# A Nanobody Against a Dehydrogenase Domain: Reading an Interface One Substitution at a Time

The target is the NAD-binding domain of an aspartate/homoserine dehydrogenase from Thioalkalivibrio. Homoserine dehydrogenases act in the biosynthesis of amino acids derived from aspartate. The binder is a nanobody, a single antibody domain that meets its target mainly through three loops, CDR1, CDR2 and CDR3. Numbering is sequential along each chain shown, not an antibody scheme.

Target sequence: MAIQIAIVGLGRVGGRFLELLLDSDTPGMEISAVSEQGDTDGRKLAQARGIPVESVEEILARGDQVDVVYDLTGQAEVRQRLREGMQRGGNCHTVVAPEVMAHLTWSLLTHEAPPDVHANMGY

Starting nanobody: QVQLVESGGGLVQPGGSLRLSCAASRSLSDFSKVGWYRQAPGKERESVASHFDNGNIYYADSVKGRFTISRDNAKNTVYLQMNSLKPEDTAVYYCTTLLKGRTRLSWGQGTQVTVSS

Predicted complex (target, then binder):
């Protein structure tokens, strides 16, 4: 059974992360859906590969069929929508992974340090 | 490997109704998701309605209360009942399905819905 992953946010970080996951072709995981409201390169990549582009609410409707949701938006509103939607749906299974988990996944897959996405914030 | 044939599109006046049908070449129980996307001129494809195999149903905010997704397992057919149609609903509507264990959507050829006076 493959681990089912959703990615919310396909901006600079999420788009590169999607590309990494697709290029890795790692067995035992699959990308069930992605969410991106903008016309980003990441959204175009998902469409070209046939991956469902869905809203946060549609991803939430999948329920416990999704194992991990990477929230790569950096937006408190999105984080709250995910949290509230999972509570409302009684979903005790799905894990919401923040950006740092995508960086960890990146490092494990590439054996390289992830890009410094916090450089403009200092520290 | 999955064939999807839509029907029921056409021209309708604002406030009218249409029912789209999508006949699948496989049992609907083979899918983790059945649904409808649409693409209006100059816009990206957007998910309109989805029926997941856990029984959950999703509707886009722009169609809630007006559109109803349903299915007939005996006929391997998915429906989209569209009521109170608006000019903004004008689009090509695509039936979509997702086989269990797969991540790539299957798409029908699309059916044109035009809402205008």
């Amino acid at each position: 059974m493959a681990i089912q992953i959703a990615i919310v946010g396909l901006g600079r970080v999420g788009g590169r992360f999607l590309e990494l996951l697709l290029d890795s072709d790692t067995p035992g995981m699959e990308i069930s859906a992605v969410s991106e409201q903008g016309d980003t390169d990441g959204r175009k990549l998902a469409q070209a590969r046939g991956i469902p582009v869905e809203s946060v609410e549609e991803i939430l409707a999948r329920g416990d069929q999704v194992d991990v949701v990477y929230d790569l938006t950096g937006q408190a509103e999105v984080r709250q929508r995910l949290r509230e939607g999972m509570q409302r749906g009684g979903n005790c299974h799905t894990v919401v992974a923040p950006e740092v988990m995508a960086h960890l996944t990146w490092s494990l897959l590439t054996h390289e340090a992830p890009p410094d996405v916090h450089a403009n914030m200092g520290y | 490997q999955v064939q999807l044939v839509e029907s029921g599109g056409g021209l309708v006046q604002p406030g009218g109704s249409l029912r789209l049908s999508c006949a699948a070449s496989r049992s609907l129980s083979d899918f983790s998701k059945v649904g409808w996307y649409r693409q209006a001129p100059g816009k990206e494809r957007e998910s309109v309605a989805s029926h997941f195999d856990n029984g959950n149903i999703y509707y886009a905010d722009s169609v809630k209360g007006r559109f109803t997704i349903s299915r007939d397992n005996a006929k391997n057919t998915v429906y989209l009942q569209m009521n109170s149609l608006k000019p903004e609903d004008t689009a090509v509507y695509y039936c979509t399905t997702l086989l269990k264990g797969r991540t790539r959507l299957s798409w029908g050829q699309g059916t044109q819905v035009t809402v205008s006076s």

Both the complexes and the rankings in these notes come from computed structure predictions, judged at the interface; nothing here is measured.

The site has two halves. One is a helical stretch of the target around Glu57, Glu58, Ala61 and Arg62, continuing into a loop at Asp64 and Gln65. The binder's CDR2 covers it: Phe52 lies against Glu58, Ala61 and Arg62, Tyr58 against Glu57 and Glu58, while Ser50, Asp53, Asn54 and Asn56 add hydrogen bonds. From CDR1, the binder's Lys33 forms salt bridges with the target's Glu54 and Glu58. The other half comprises the target's Glu30 and Ile31, met by Thr103 of CDR3, and its Gly50 and Pro52, met by Leu105. Each variant below is compared with the baseline, the best design so far.

## 1. Tyrosine 58 to asparagine, threonine 103 to lysine

This variant changes CDR2 and CDR3 together. It scores far below the baseline, which stays as it is. In the baseline, Tyr58 hydrogen-bonds to the target's Ser55 and lies against Glu57 and Glu58; Thr103 touches Glu30 and Ile31. The variant's predicted complex is too uncertain for its new contacts to be read. Asparagine lacks tyrosine's aromatic ring, which may matter here, but the pair cannot be separated.

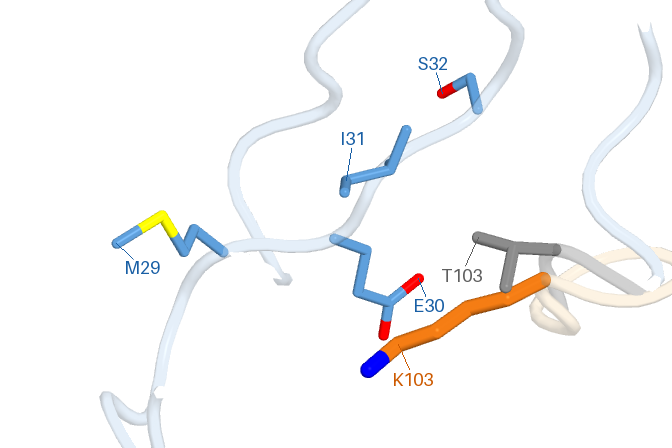
Threonine 103 to lysine, with the old side chain in gray, the new one in orange and the target's Met29, Glu30, Ile31 and Ser32 in blue. Throughout, dashed lines are the polar contacts of just the one model drawn; the text counts only contacts that most of the models share.

## 2. Phenylalanine 52 to leucine

Here a single CDR2 substitution trades an aromatic side chain for a smaller aliphatic one. The variant underperforms in silico by a wide margin, and the baseline is kept. Phe52 rests on the target's Glu58, Ala61 and Arg62; with leucine, the prediction no longer settles on a dependable arrangement. Both residues are hydrophobic, so the likely loss is the size and aromatic character of the ring.

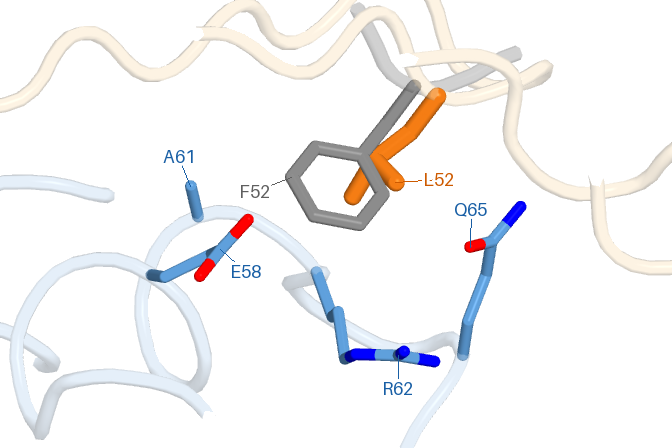
Phenylalanine 52 to leucine, beside the target's Glu58, Ala61, Arg62 and Gln65.

## 3. Aspartate 53 to leucine, tyrosine 58 to lysine

Both substitutions fall in CDR2. Together they are predicted to impair binding severely, so neither is carried forward. Asp53 starts with a hydrogen bond to the target's Gln65, and Tyr58 with its contacts to Ser55, Glu57 and Glu58. Leucine cannot make a side-chain hydrogen bond. Lysine offers a positive charge to two glutamates, yet that apparent match does not rescue the pair. No trustworthy complex emerges to show why.

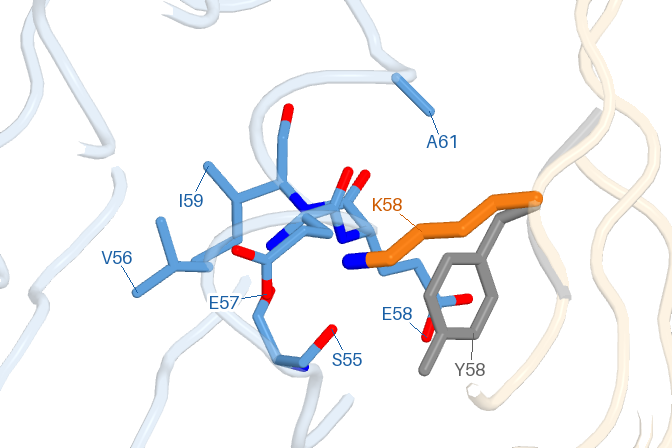
Tyrosine 58 to lysine, laid onto the earlier design's pose, near the target's Ser55, Val56, Glu57, Glu58, Ile59 and Ala61.

## 4. Tyrosine 58 to asparagine, glycine 101 to glutamine

Asparagine returns at position 58, now with a CDR3 partner. The variant is computed to be strongly unfavorable, and the baseline stands. This time the contacts can be read: Asn58 still meets the target's Glu58 but loses Glu57 and the hydrogen bond to Ser55. Position 101 makes only slight contact with Glu30 before and after. The smaller side chain at 58 is therefore the likelier cause, though the binder's Glu44 also loses its hydrogen bond to the target's Gln47.

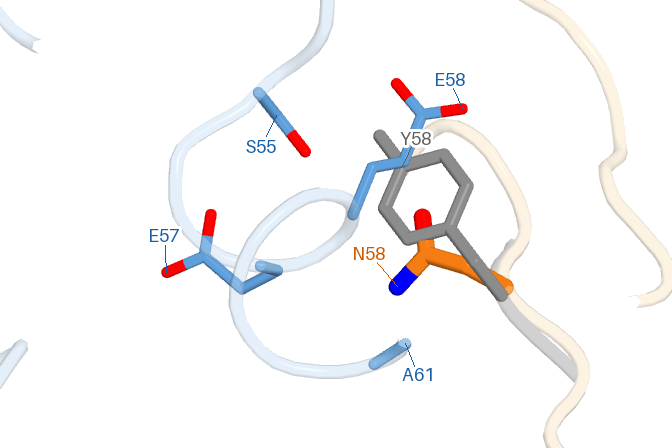
Tyrosine 58 to asparagine, with the target's Ser55, Glu57, Glu58 and Ala61.

## 5. Leucine 99 to glutamate

This substitution places a negative charge in CDR3. It leaves the predicted ranking essentially level, and the baseline is retained. Neither Leu99 nor Glu99 has a steady contact with the target, which probably explains the small effect. Around it, framework contacts from Glu44 and Arg45 disappear, while Phe52 gains contact with the target's Gln65 and Leu98 with Pro52. These shifts appear to balance.

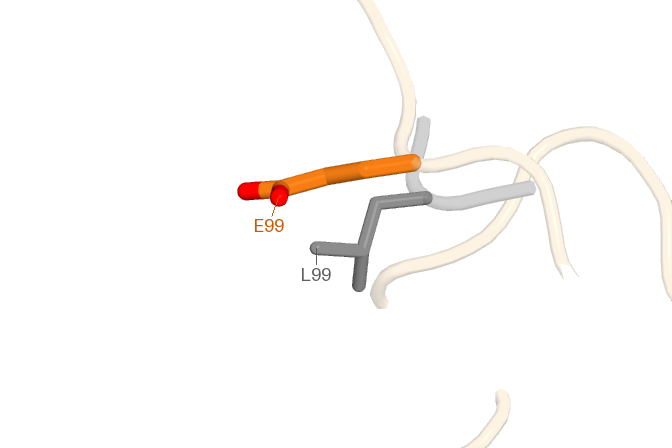
Leucine 99 to glutamate, with no target residue close enough to be drawn.

## 6. Aspartate 53 to glutamine, glycine 101 to proline

One substitution is in CDR2, the other in CDR3. The variant performs about as well as the baseline in silico and does not replace it. Asp53's hydrogen bond to the target's Gln65 gives way to one made by the backbone of Gln53, so a negative charge does not look essential at this position. Position 101 keeps its light touch on Glu30. Asn54 gains hydrogen bonds to Asp64 and Gln65, but Glu44 and Arg45 lose framework contacts.

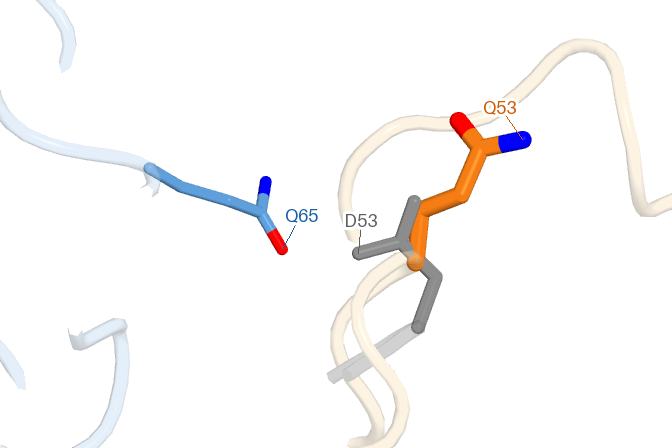
Aspartate 53 to glutamine, beside the target's Gln65.

## 7. Asparagine 56 to tyrosine, tyrosine 58 to histidine

Two CDR2 neighbors change at once. The result scores far below the baseline, which remains in place. Asn56 begins with its side chain hydrogen-bonded to the backbone of the target's Ala61, and Tyr58 with its contacts to Ser55, Glu57 and Glu58. Once both are replaced, the predicted complex is unreliable. Tyrosine is much bulkier than asparagine and may not fit at 56, but histidine at 58 could equally be responsible.

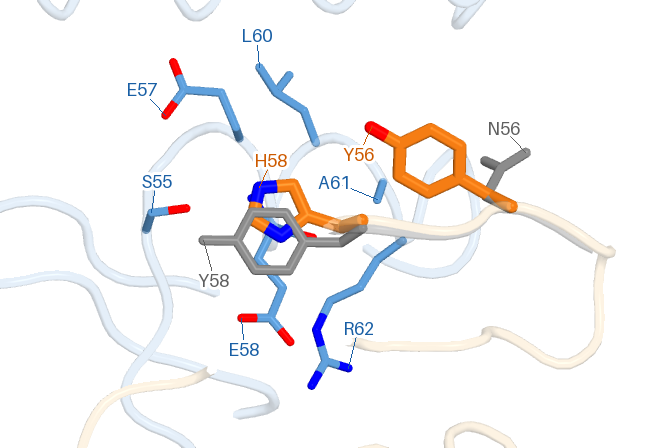
Asparagine 56 to tyrosine and tyrosine 58 to histidine, laid onto the earlier design's pose, near the target's Ser55, Glu57, Glu58, Leu60, Ala61 and Arg62.

## 8. Phenylalanine 52 to glutamate

Position 52 is tested again, this time with a charged residue. The substitution is predicted to impair binding by a large margin, and Phe52 stays. The ring's contacts with the target's Glu58, Ala61 and Arg62 are replaced by an arrangement too uncertain to interpret. Glutamate might attract Arg62, but it would also bring a negative charge toward Glu58, and it offers no aromatic surface. The loss of that surface is the explanation that also fits leucine's poor result.

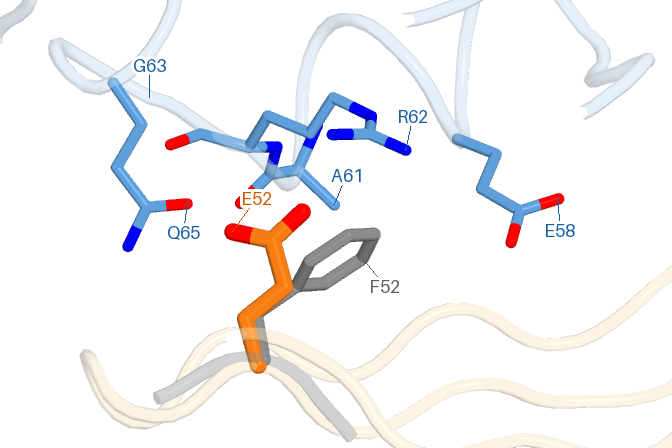
Phenylalanine 52 to glutamate, laid onto the earlier design's pose, near the target's Glu58, Ala61, Arg62, Gly63 and Gln65.

## 9. Serine 50 to aspartate, threonine 103 to histidine

This variant pairs a CDR2 substitution with one in CDR3. It underperforms heavily in silico, leaving the baseline unchanged. Ser50 hydrogen-bonds to the target's Glu58, so aspartate would set two negative charges near each other, a plausible source of repulsion. Histidine, meanwhile, replaces the small Thr103 beside Glu30 and Ile31. The prediction gives no dependable contacts for either, so their shares of the loss remain unknown.

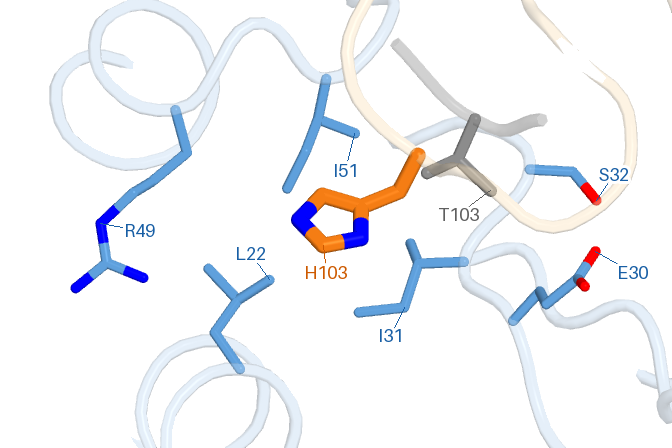
Threonine 103 to histidine, near the target's Leu22, Glu30, Ile31, Ser32, Arg49 and Ile51.

## 10. Aspartate 53 to glutamate, arginine 104 to glycine

The first substitution lengthens an acidic side chain; the second removes a large basic one. Together they outperform the baseline, and both are carried forward. The contacts at the changed positions do not account for this: Glu53 only grazes the target's Gln65, and position 104 stays lightly placed beside Arg49 and Gly50. Removing a positive charge near the target's Arg49 may ease repulsion. Elsewhere, Asn54 gains a hydrogen bond to Asp64 and Tyr58 reaches Ala61, while Tyr37 and Glu44 lose contacts.

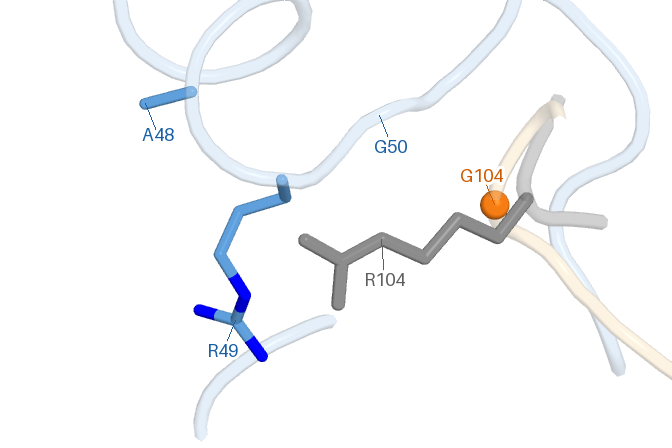
Arginine 104 to glycine, beside the target's Ala48, Arg49 and Gly50.

## 11. Lysine 33 to arginine, leucine 98 to histidine

CDR1 swaps one basic residue for another, and CDR3 exchanges a hydrophobic residue for a polar ring. The variant is predicted to improve binding over the baseline, and both substitutions are kept. Arg33 holds a salt bridge with the target's Glu58 but not the one with Glu54. His98 settles against Ser32, which Leu98 only lightly approached; a polar partner for serine is a reasonable inference. The binder's Glu44 also gains a salt bridge with the target's Arg43. Which substitution helps more is unresolved.

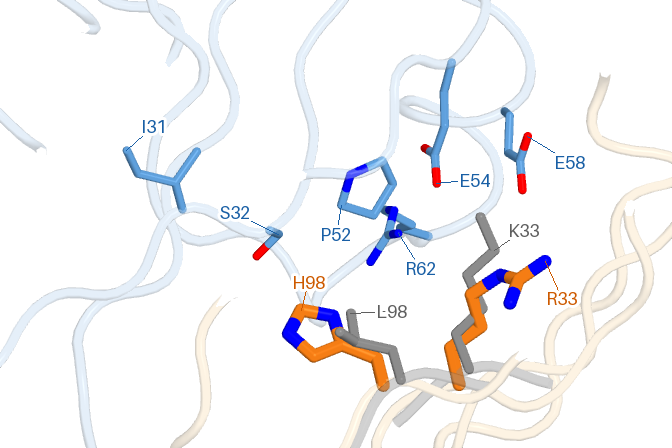
Lysine 33 to arginine and leucine 98 to histidine, with the target's Ile31, Ser32, Pro52, Glu54, Glu58 and Arg62.

## 12. Serine 50 to threonine, arginine 102 to lysine

Both substitutions are conservative. Even so, the variant scores below the baseline and is set aside. Thr50 keeps the hydrogen bond to the target's Glu58, and position 102 remains at the edge of Glu30. The visible losses lie elsewhere: His98 leaves Ser32, and the backbone of Gly101 gives up its hydrogen bond to Glu30. A regained salt bridge between Arg33 and Glu54 does not compensate. The changes at 50 and 102 do not themselves explain the drop.

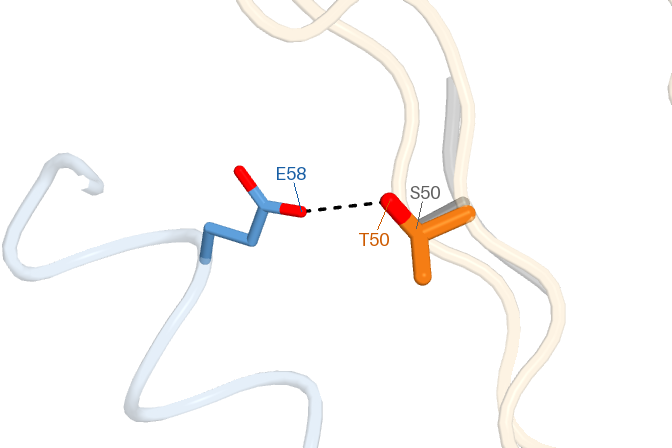
Serine 50 to threonine, beside the target's Glu58.

## 13. Arginine 33 to lysine, glycine 104 to arginine

This variant restores the starting residues at two positions. It ranks level with the baseline, which is retained. Lys33 bridges both Glu54 and Glu58 of the target, and Arg104 now lies against Arg49 and Gly50. Yet Glu53 and Asn54 lose their backbone hydrogen bonds to Gln65. Either basic residue can face the acidic pair, so this result shows no clear advantage for arginine at 33.

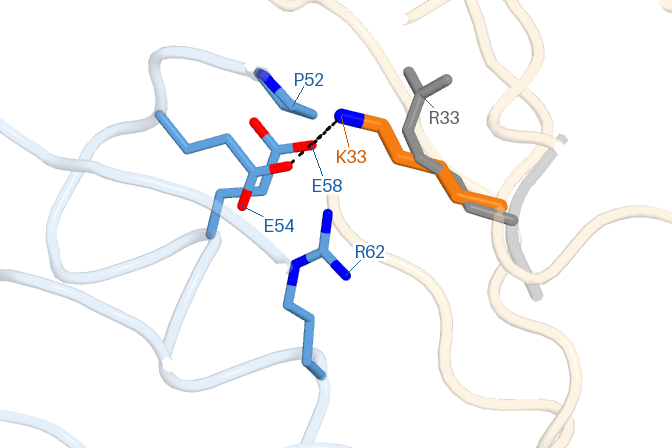
Arginine 33 to lysine, near the target's Pro52, Glu54, Glu58 and Arg62.

## 14. Phenylalanine 52 to serine

A small polar residue now takes the place of the CDR2 ring. The substitution is computed to be highly unfavorable, and the baseline keeps Phe52. Before the change, the ring rests on the target's Ala61 and Arg62; afterward, the prediction offers no dependable interface. Serine is too small to cover the same surface, which is the simplest reading of the loss.

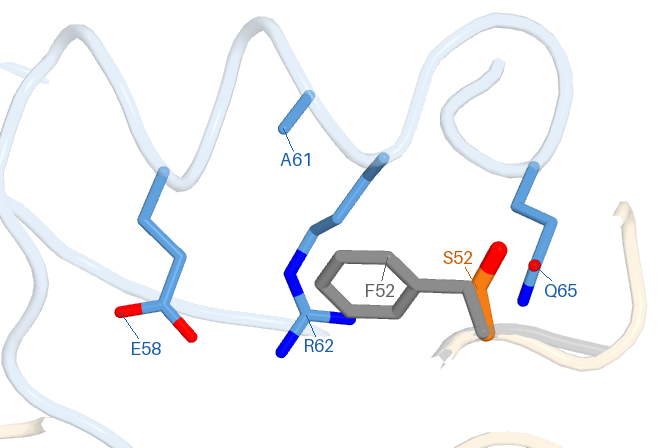
Phenylalanine 52 to serine, laid onto the earlier design's pose, near the target's Glu58, Ala61, Arg62 and Gln65.

## 15. Glycine 104 to alanine

This CDR3 substitution adds a single methyl group. It outperforms the baseline in silico, so Ala104 is carried forward. Gly104 only skirts the target's Arg49, Gly50 and Ile51, whereas Ala104 makes firm contact with Gly50. His98 also gains contact with Pro52. Because nothing else changes, the predicted gain belongs to alanine, probably through a little added contact without bulk or charge.

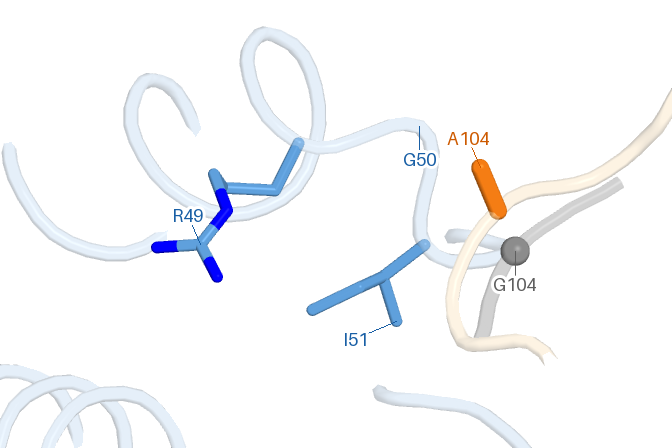
Glycine 104 to alanine, beside the target's Arg49, Gly50 and Ile51.

## 16. Tyrosine 58 to methionine, leucine 105 to threonine

One substitution removes an aromatic ring from CDR2, and the other a hydrophobic side chain from CDR3. The variant falls far below the baseline in the predictions, and neither change is kept. Tyr58 lies against the target's Glu57, Glu58 and Ala61; Leu105 covers Pro52 and shares a backbone hydrogen bond with Gly50. Threonine is smaller and more polar than leucine, and methionine has no ring, so either could plausibly weaken the fit. The complex is too poorly defined to choose between them.

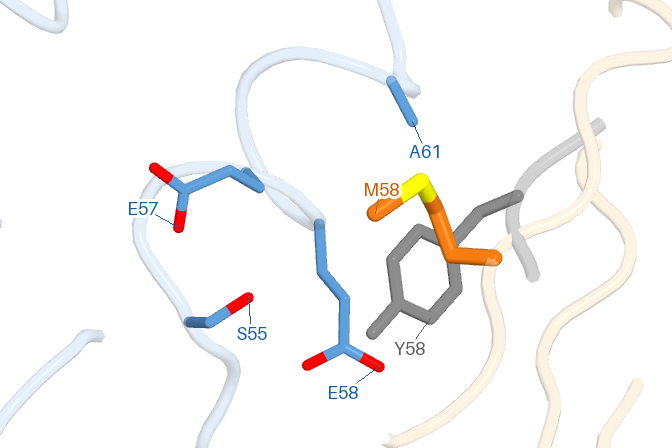
Tyrosine 58 to methionine, near the target's Ser55, Glu57, Glu58 and Ala61.

## 17. Glycine 101 to lysine

A long basic side chain replaces glycine in CDR3. The variant scores below the baseline, and Gly101 stays. In the baseline, the backbone of Gly101 hydrogen-bonds to the target's Glu30; Lys101 loses that bond and retains only slight contact. Opposite charges might suggest a gain, but no salt bridge appears. Losing the backbone bond is the likely cost.

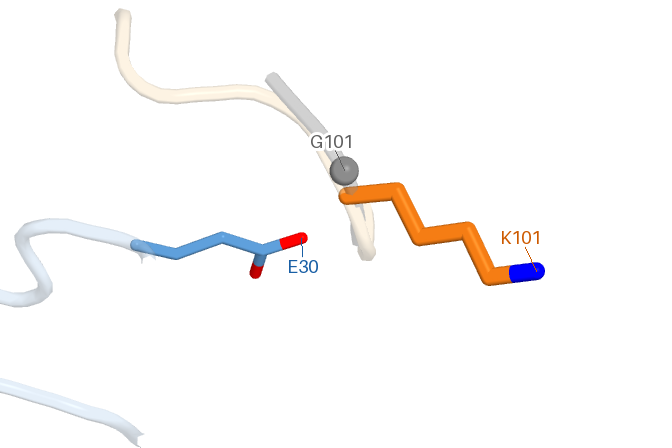
Glycine 101 to lysine, beside the target's Glu30.

## 18. Phenylalanine 52 to leucine, tyrosine 58 to phenylalanine

Leucine returns at 52, alongside a substitution at 58 that keeps the ring but drops its hydroxyl. Together they are predicted to impair binding greatly, and the baseline holds. Phe58 preserves the contacts with the target's Glu57, Glu58 and Ala61, while Leu52 keeps Arg62 but loses Ala61. Position 52 is thus the likelier source, in line with leucine's earlier result alone, although the pair does not prove it. Gly101 also loses its backbone bond to Glu30.

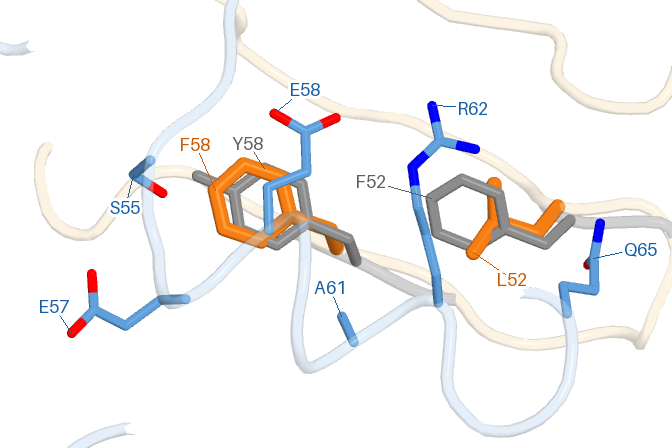
Phenylalanine 52 to leucine and tyrosine 58 to phenylalanine, with the target's Ser55, Glu57, Glu58, Ala61, Arg62 and Gln65.

## The best design

The best design overall is the one carrying alanine 104. Relative to the start it has four substitutions: lysine 33 to arginine, aspartate 53 to glutamate, leucine 98 to histidine and arginine 104 to alanine. It ranks far above the starting nanobody, with a confidently predicted interface.

Final nanobody: QVQLVESGGGLVQPGGSLRLSCAASRSLSDFSRVGWYRQAPGKERESVASHFENGNIYYADSVKGRFTISRDNAKNTVYLQMNSLKPEDTAVYYCTTHLKGRTALSWGQGTQVTVSS

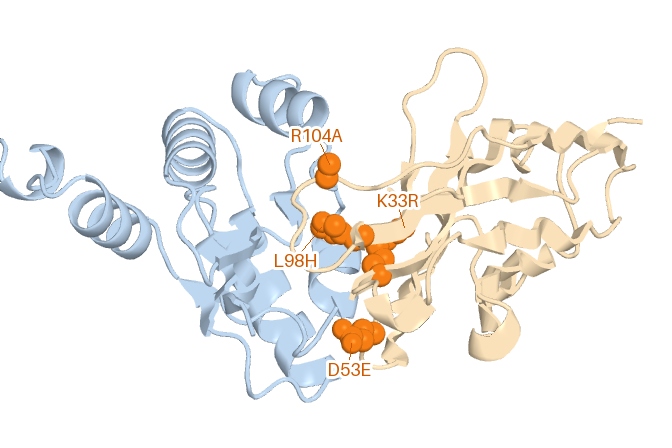
The whole final complex, with the target in pale blue, the binder in pale orange and the side chains that differ from the start as orange spheres.

## What this target wants from a binder

The predictions favor a binder that anchors CDR2 on the target's helix at Glu57, Glu58, Ala61 and Arg62. Position 52 is the clearest case: it wants phenylalanine, since leucine, glutamate and serine each fail badly as single substitutions. At 58, tyrosine is the safe choice. Every replacement tried there ranks far lower, but always with a partner, so the penalty for position 58 alone remains open.

Around these rings, small polar side chains do useful work. Ser50 and Asn54 supply hydrogen bonds, as does Asn56; keeping them is prudent, though the substitutions at 50 and 56 were never isolated and 54 was not tested. Position 53 is more tolerant, accepting glutamine or glutamate in combinations that hold level or improve. At 33, a basic residue suits the target's Glu54 and Glu58, with lysine and arginine both workable.

In CDR3, the predictions favor compact contacts. Alanine at 104 improves on glycine, while glycine at 101 is preferable to lysine and lets the backbone reach Glu30. Leu105 covers Pro52 and is worth retaining, as is the small Thr103, though neither was tested alone. Histidine at 98 belongs to an improved pair, so its own contribution is likely but unproven.

The main things to avoid are losing the ring at 52, placing an acidic residue at 50 near the target's Glu58, and assuming that a lysine beside a glutamate will form a salt bridge. The caution at 50 rests on a paired variant. The general lesson is to preserve the aromatic anchor first, then make small adjustments at the edges.